Editing a nanobody against ribonuclease VapC

The target is ribonuclease VapC from the Bacteroidota/Chlorobiota group.

Target sequence: MSGRDVLLDTNAVLYLLGGRIQFETLPAGVFHISCITEMELLSYPKLKKTEEQAILRFLKEVDIIDLNSEVRSLAVTLRRRYSLRLPDAIIAATSIVRTAPLVTFDKRLMKIEGLQVVRLPLSTRRLI

Starting nanobody: QVQLQESGGGSVQPGGSLTLSCAASGYTYLNLLMGWFRQAPGKENEGVAAITIFDGSATYADSVKGRFTISRDNAKDTVYLRMNSLKPEDTAIYYCASKGANLRRGEPADYWGQGTQVTVSS

A model of the two together, with the target as the first chain:
Amino acid sequence: MSGRDVLLDTNAVLYLLGGRIQFETLPAGVFHISCITEMELLSYPKLKKTEEQAILRFLKEVDIIDLNSEVRSLAVTLRRRYSLRLPDAIIAATSIVRTAPLVTFDKRLMKIEGLQVVRLPLSTRRLI
Amino acid sequence: QVQLQESGGGSVQPGGSLTLSCAASGYTYLNLLMGWFRQAPGKENEGVAAITIFDGSATYADSVKGRFTISRDNAKDTVYLRMNSLKPEDTAIYYCASKGANLRRGEPADYWGQGTQVTVSS
């Protein structure tokens, strides 16, 4: 299991950065994001400079997957079939095309046929 | 190799104040959470305060709420614990800790400092 690709959706990245994911539960593998997630993180409304700096550090530690024709075609199909917002359709399509299980907390994505989902517990951050 | 360098410990009378610092260097992974733990003689290690690097949100042990403040300076990779209204019960070795993730391997990456002594006595 170690060394396989894993994809984070945008909200999963935010939970990770916020310390909301129990770190002991991370799947073994190389973590990736879609270029759509990169765009969503950096375009967040009222983004504070300290948050942007943390996002930029995070982006250096993951591989970013660009769109290609295969992802675009599948994203169109998924969006129509599952009534997805376009960013979600692209992220799900990227996961399927790259055979990289998706870390998500979105129940709508969990219904997608052919999508492998990794479910992680969220921490309360009551570390004390 | 990741190093956590603590400073600011010492001796103080009850009611006094100290500020601890923890400077982090050498990260080859994503640092997500930093905090302070303490161990008094003959007692188990207990968490004192923690701060999320991304947004600065903080958590405190009940025994220190209202007296201690954790803060961060991300530009210096440094975390501070400002300790006011110190009590003899706060006497302990204080350890800085870092929790993170190695996203190239999918595993936790945790580190500890060597500790700094805080002594509160008349």
């Amino acid at each position: 299991m170690s060394g396989r690709d894993v994809l984070l959706d945008t909200n999963a990245v935010l939970y990770l950065l916020g310390g909301r994911i129990q770190f002991e539960t991370l799947p073994a593998g190389v973590f990736h994001i879609s270029c759509i997630t990169e765009m969503e993180l950096l375009s967040y409304p009222k983004l504070k400079k300290t948050e942007e700096q943390a996002i930029l550090r995070f982006l250096k530690e993951v591989d970013i997957i660009d769109l290609n024709s295969e992802v675009r075609s599948l994203a169109v199909t998924l969006r129509r079939r599952y009534s997805l917002r376009l960013p979600d359709a692209i992220i799900a399509a990227t996961s399927i095309v790259r055979t990289a299980p998706l870390v998500t907390f979105d129940k709508r994505l969990m219904k997608i046929e052919g999508l492998q989902v990794v479910r992680l517990p969220l921490s309360t951050r009551r570390l004390i | 190799q990741v190093q956590l360098q603590e400073s600011g410990g010492g001796s103080v009378q009850p009611g006094g104040s100290l500020t601890l610092s923890c400077a982090a260097s050498g990260y080859t992974y994503l640092n997500l959470l930093m905090g302070w733990f303490r161990q008094a003689p003959g007692k188990e290690n207990e968490g004192v305060a923690a701060i999320t690097i991304f947004d600065g949100s903080a958590t405190y042990a009940d025994s220190v709420k209202g007296r201690f403040t954790i803060s961060r300076d991300n530009a210096k990779d440094t975390v501070y614990l400002r300790m006011n209204s110190l009590k003899p019960e706060d006497t302990a070795i204080y350890y800085c800790a870092s929790k993170g993730a190695n996203l190239r391997r999918g595993e936790p990456a945790d580190y500890w400092g060597q500790g700094t002594q805080v002594t509160v006595s008349s």

All structures and changes in binding described here are computed, not measured.

1. The first variant changes leucine 30 to phenylalanine in CDR1 and aspartate 55 to glycine in CDR2. Leu30 rests against target Phe58, while Asp55 only grazes target Glu51. Predicted affinity falls sharply. The new ring reaches target Leu17, Arg57, Phe58 and Glu61, but the glycine makes no lasting contact, and binder Thr52 and Ser57 lose their hydrogen bonds to target Arg125. The loops may sit differently, and either edit could be responsible.

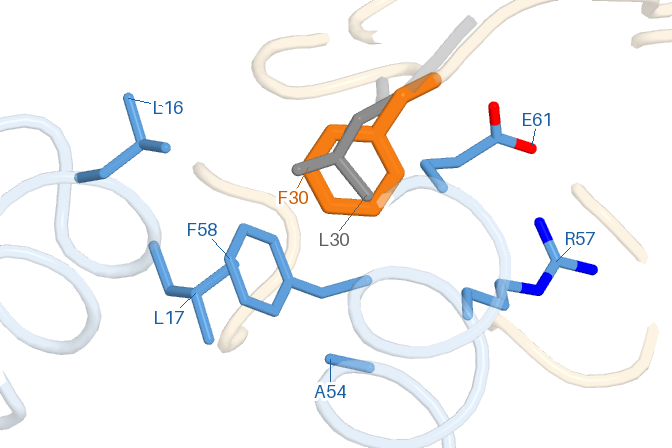
Leucine 30 to phenylalanine, old side chain gray and new orange, with target residues including Leu17, Phe58 and Glu61 in blue. These views use one predicted model apiece and draw its polar contacts as dashes; some don't hold up in repeat predictions, and the text doesn't count them.

2. In CDR3, arginine 104 to serine replaces a residue that forms a salt bridge with target Asp63 and hydrogen bonds to the target backbone at Lys60 and Glu61. The edit is predicted to weaken binding greatly. The variant cannot be placed reliably on the target, plausibly because a short, neutral serine cannot supply those links.

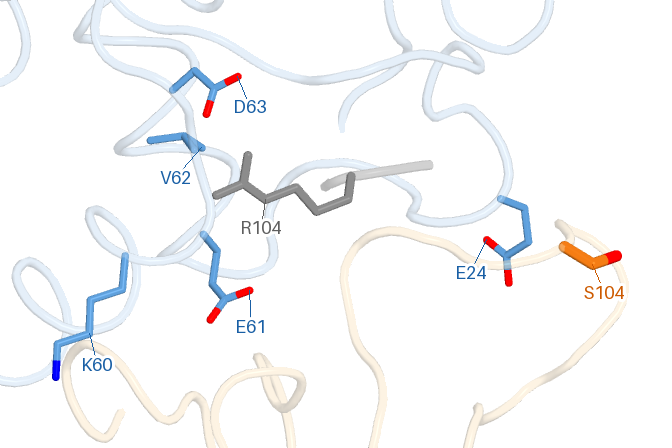
Arginine 104 to serine, overlaid on the incumbent's pose, near target Lys60, Glu61 and Asp63.

3. Aspartate 55 to lysine reverses a binder charge at the edge of target Glu51. This is predicted to be neutral, so the starting design remains the incumbent. The lysine forms a salt bridge with Glu51, but binder Thr52 and Ser57 let go of target Arg125, which may cancel the gain.

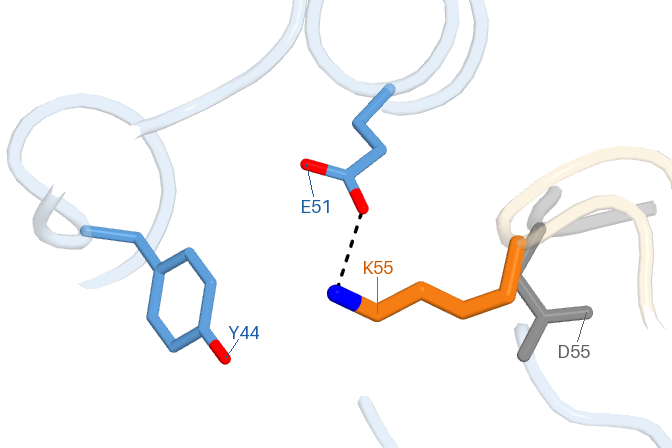
Aspartate 55 to lysine, with target Tyr44 and Glu51.

4. Phenylalanine 54 to arginine swaps out a CDR2 ring lying among target Leu17, Glu51, Ala54 and Ile55. Predicted affinity drops steeply, and no dependable binding mode emerges. This mostly nonpolar patch probably accommodates a charge poorly, even with a glutamate nearby.

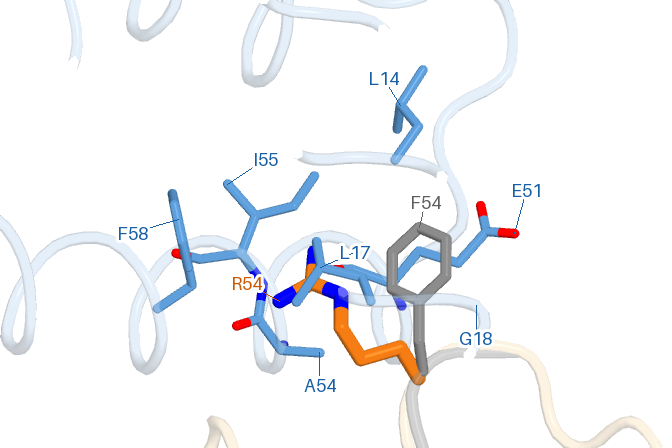
Phenylalanine 54 to arginine, overlaid on the incumbent's pose, among target Leu17, Glu51, Ala54 and Ile55.

5. Threonine 52 to isoleucine alters a CDR2 residue that touches target Gly18 and hydrogen bonds to target Arg125. The edit is predicted to strengthen binding, and this variant becomes the incumbent. Ile52 keeps the Gly18 contact and adds target Leu127, suggesting that nonpolar packing is worth more here than the hydrogen bond. Binder Phe54 also reaches target Leu14, and framework Arg72 and Asn74 engage target Thr50.

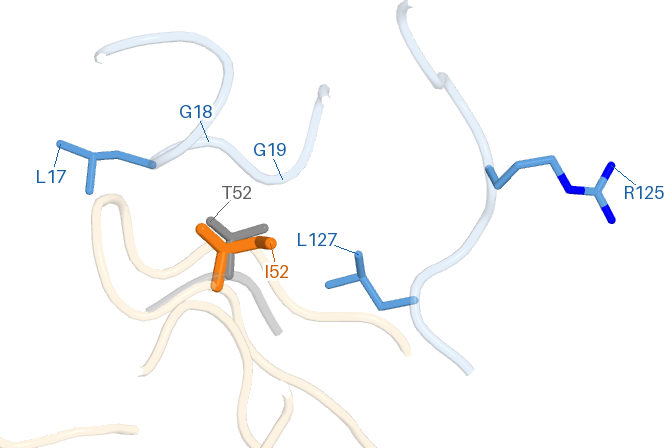
Threonine 52 to isoleucine, with target Gly18, Arg125 and Leu127.

6. Two CDR3 edits come together, lysine 99 to asparagine and arginine 105 to tyrosine. Lys99 lies against target Phe23 and pairs with target Glu24, while Arg105 shares a backbone hydrogen bond with target Gly29. The pair is predicted to be strongly deleterious. The modelled pose is too uncertain to read. Losing positive charge may matter, but the two effects cannot be separated.

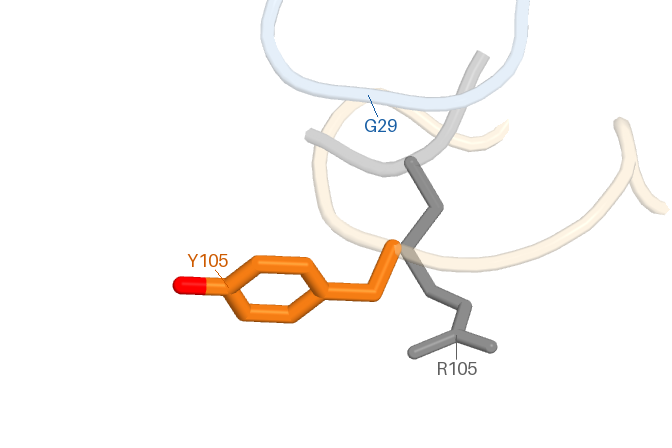
Arginine 105 to tyrosine beside target Gly29.

7. This variant combines isoleucine 51 to lysine with isoleucine 52 to asparagine in CDR2. Ile51 has no persistent target contact, whereas Ile52 meets target Gly18 and Leu127. Predicted affinity decreases greatly, with no trustworthy pose. Asparagine presumably gives up the nonpolar packing, and lysine could disturb the nanobody's own fold.

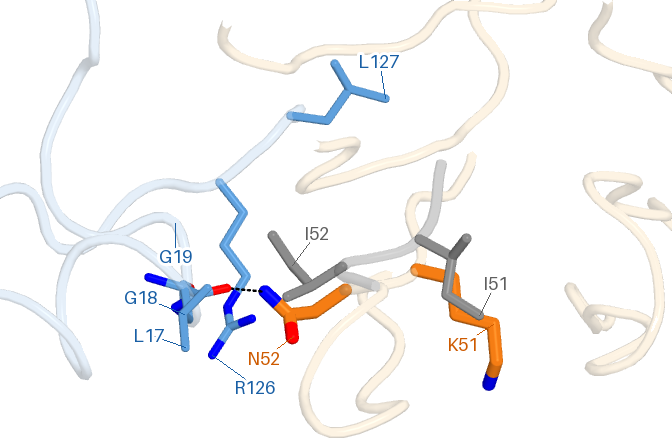
Isoleucine 51 to lysine and isoleucine 52 to asparagine, near target Gly18 and Leu127.

8. Threonine 28 to glycine in CDR1 accompanies aspartate 110 to tyrosine in CDR3. Thr28 brushes target Glu61, and Asp110 has no steady partner on the target. Predicted affinity rises, and both edits are carried forward. Gly28 still only brushes Glu61, while Tyr110 hydrogen bonds to target Glu24, which loses its salt bridge with binder Lys99. Replacing an acid near Glu24 with a hydrogen bond donor may help, though neither edit is tested alone.

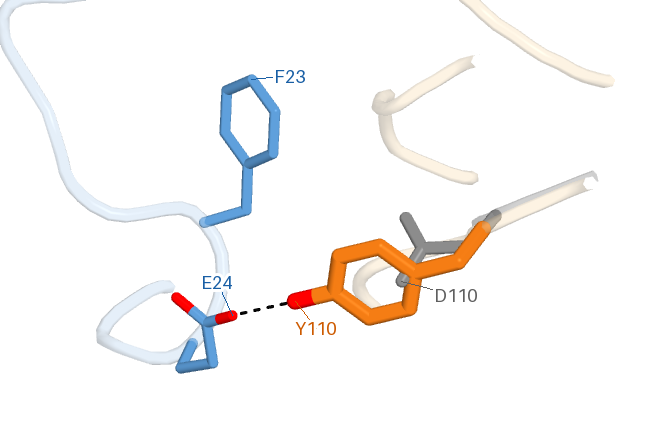
Aspartate 110 to tyrosine, with target Phe23 and Glu24.

9. Arginine 104 to tyrosine puts an aromatic ring where the binder engages target Asp63 and the backbone of target Lys60. This is predicted to weaken binding severely. The tyrosine merely skims target Gly29, Val30 and Glu61. Taken with the serine variant, this suggests that the site needs arginine's charge and hydrogen bonding, and that bulk is no substitute.

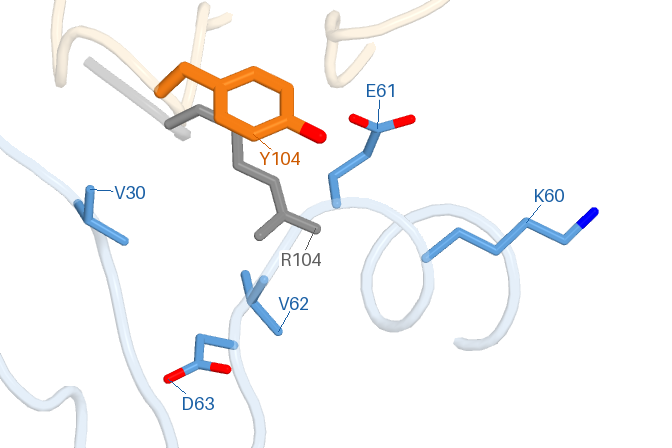
Arginine 104 to tyrosine, near target Val30, Lys60, Glu61 and Asp63.

10. Phenylalanine 54 to valine shrinks the binder side chain that now spans target Leu14, Leu17, Glu51, Ala54 and Ile55. Predicted affinity falls. Of these target residues, valine retains only Leu17 and Ala54. The penalty is milder than with arginine, probably because valine suits the nonpolar patch but is too small to cover it.

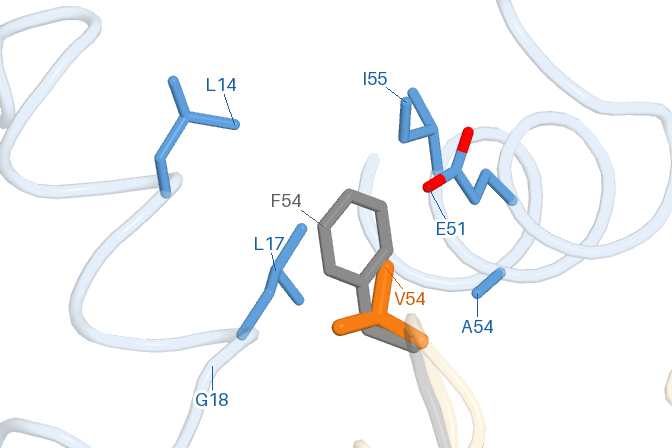
Phenylalanine 54 to valine, among target Leu14, Leu17, Ala54 and Ile55.

11. Tyrosine 29 to phenylalanine removes a hydroxyl from a CDR1 residue in marginal contact with target Glu61. Predicted affinity is about unchanged, and the incumbent stays. The new ring's contact is just as faint, so the hydroxyl seems to contribute little.

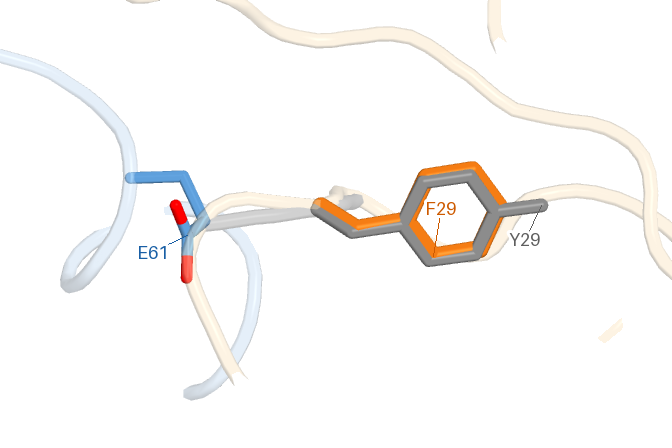
Tyrosine 29 to phenylalanine beside target Glu61.

12. Leucine 103 to valine is paired with arginine 104 to tyrosine in CDR3. Leu103 nestles among target Leu16, Phe31, Phe58, Glu61 and Val62 and shares a backbone hydrogen bond with Phe31, while Arg104 holds target Lys60 and Asp63. The combination is predicted to be highly deleterious. Val103 loses Leu16, Phe58 and the backbone bond, and Tyr104 again makes only glancing contacts. Since the tyrosine alone carries a large penalty, valine's share is unknown.

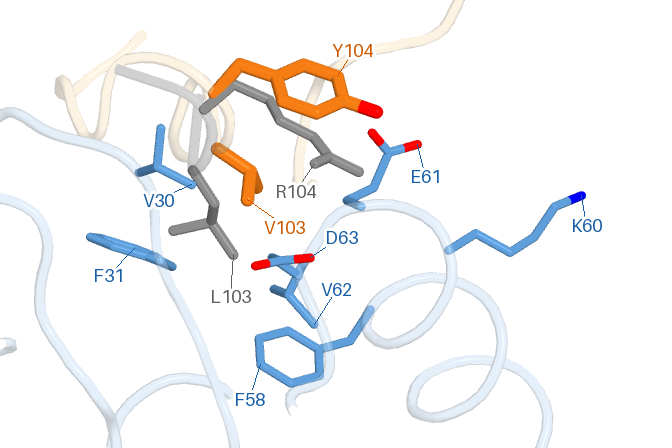
Leucine 103 to valine and arginine 104 to tyrosine, with target Phe31, Phe58, Val62 and Asp63.

13. Isoleucine 52 to tryptophan enlarges the binder residue lying on target Gly18 and Leu127. The edit is predicted to be neutral and is not kept. Tryptophan contacts target Gly19, Arg125 and Leu127, while binder Phe54 loses target Leu14. The site apparently has room for a larger hydrophobic group without rewarding it.

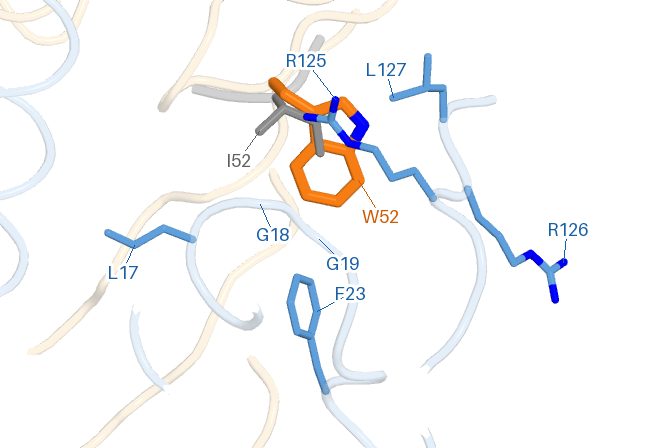
Isoleucine 52 to tryptophan, near target Gly18, Gly19, Arg125 and Leu127.

14. Glycine 100 to methionine adds a side chain where CDR3 lightly meets target Phe23. Predicted affinity stays about level, leaving the incumbent in place. The methionine finds no stable target contact. Nearby, binder Lys99 trades target Phe23 for polar links to target Gln22 and Glu24, one of several shifts that may offset each other.

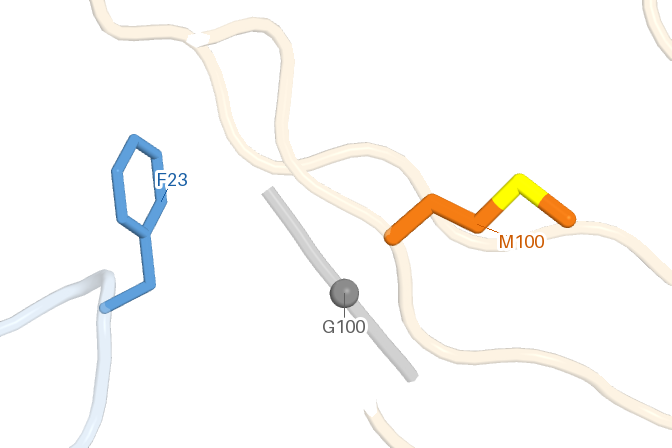
Glycine 100 to methionine beside target Phe23.

15. Leucine 32 to isoleucine moves the branch point of a CDR1 side chain set against target Leu16, Leu17 and Phe23. Predicted affinity increases, making this variant the incumbent. Isoleucine touches the same residues, so the contacts do not explain the gain, though a subtly better fit is possible.

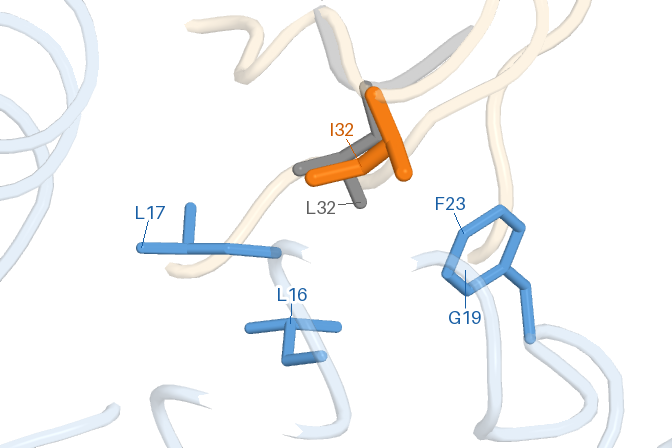
Leucine 32 to isoleucine, with target Leu16, Leu17 and Phe23.

16. Leucine 103 to glutamate changes the CDR3 residue seated among target Leu16, Phe31, Phe58 and Val62. It is predicted to weaken binding by a wide margin. The glutamate loses those contacts and the backbone bond to Phe31, and lies close to target Glu61. Lost hydrophobic packing and repulsion between the acids are the likely causes.

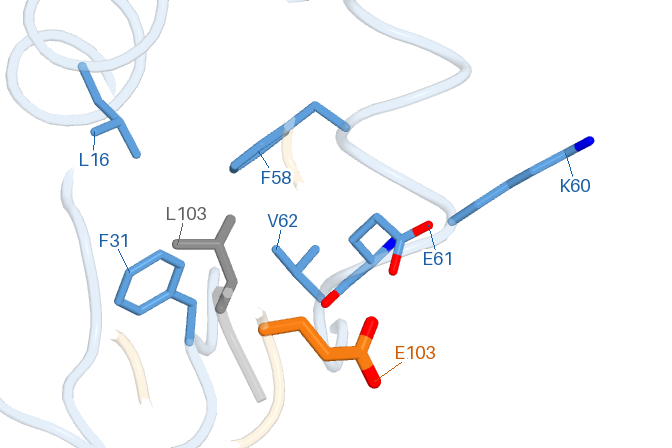
Leucine 103 to glutamate, among target Leu16, Phe31, Phe58, Glu61 and Val62.

The best design overall is variant 15, which carries threonine 28 to glycine, leucine 32 to isoleucine, threonine 52 to isoleucine and aspartate 110 to tyrosine. It is predicted to bind far more strongly than the starting nanobody, and its interface is modelled with confidence.

Final nanobody: QVQLQESGGGSVQPGGSLTLSCAASGYGYLNILMGWFRQAPGKENEGVAAIIIFDGSATYADSVKGRFTISRDNAKDTVYLRMNSLKPEDTAIYYCASKGANLRRGEPAYYWGQGTQVTVSS

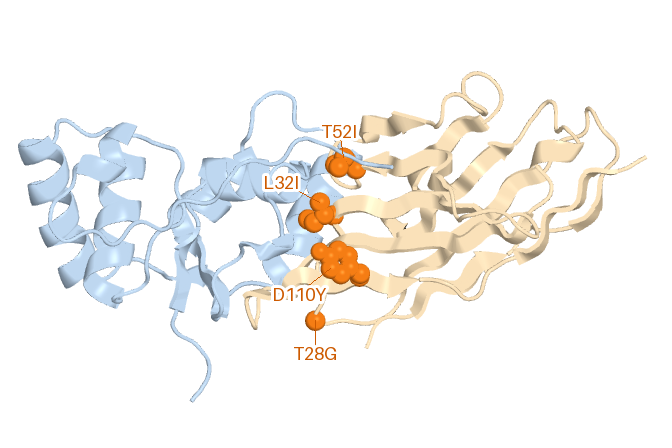
The whole final complex, with the target pale blue, the binder pale orange and the side chains that differ from the start as orange spheres.

The predictions favor a binder that covers this target's nonpolar patches with well-fitted hydrophobic side chains. That means a large one such as phenylalanine at binder position 54 over target Leu14, Leu17 and Ile55, leucine at 103 against target Phe31 and Phe58, and isoleucine at 32 against target Leu16, Leu17 and Phe23. Binder position 52 prefers a hydrophobic residue beside target Leu127, and isoleucine is large enough.

Among polar contacts, the predictions favor arginine at binder position 104, facing target Asp63, with the CDR3 backbone bonded to target Gly29 and Phe31. Binder Tyr110, next to target Glu24, is supported only as a pair with binder Gly28. The binder edits to avoid are arginine or a small side chain at 54, an acid at 103 and loss of the arginine at 104. The paired edits tried at 30 and 55, 51 and 52, and 99 and 105 are also disfavored. A new salt bridge or a bigger ring need not raise predicted affinity when neighboring contacts are lost along the way.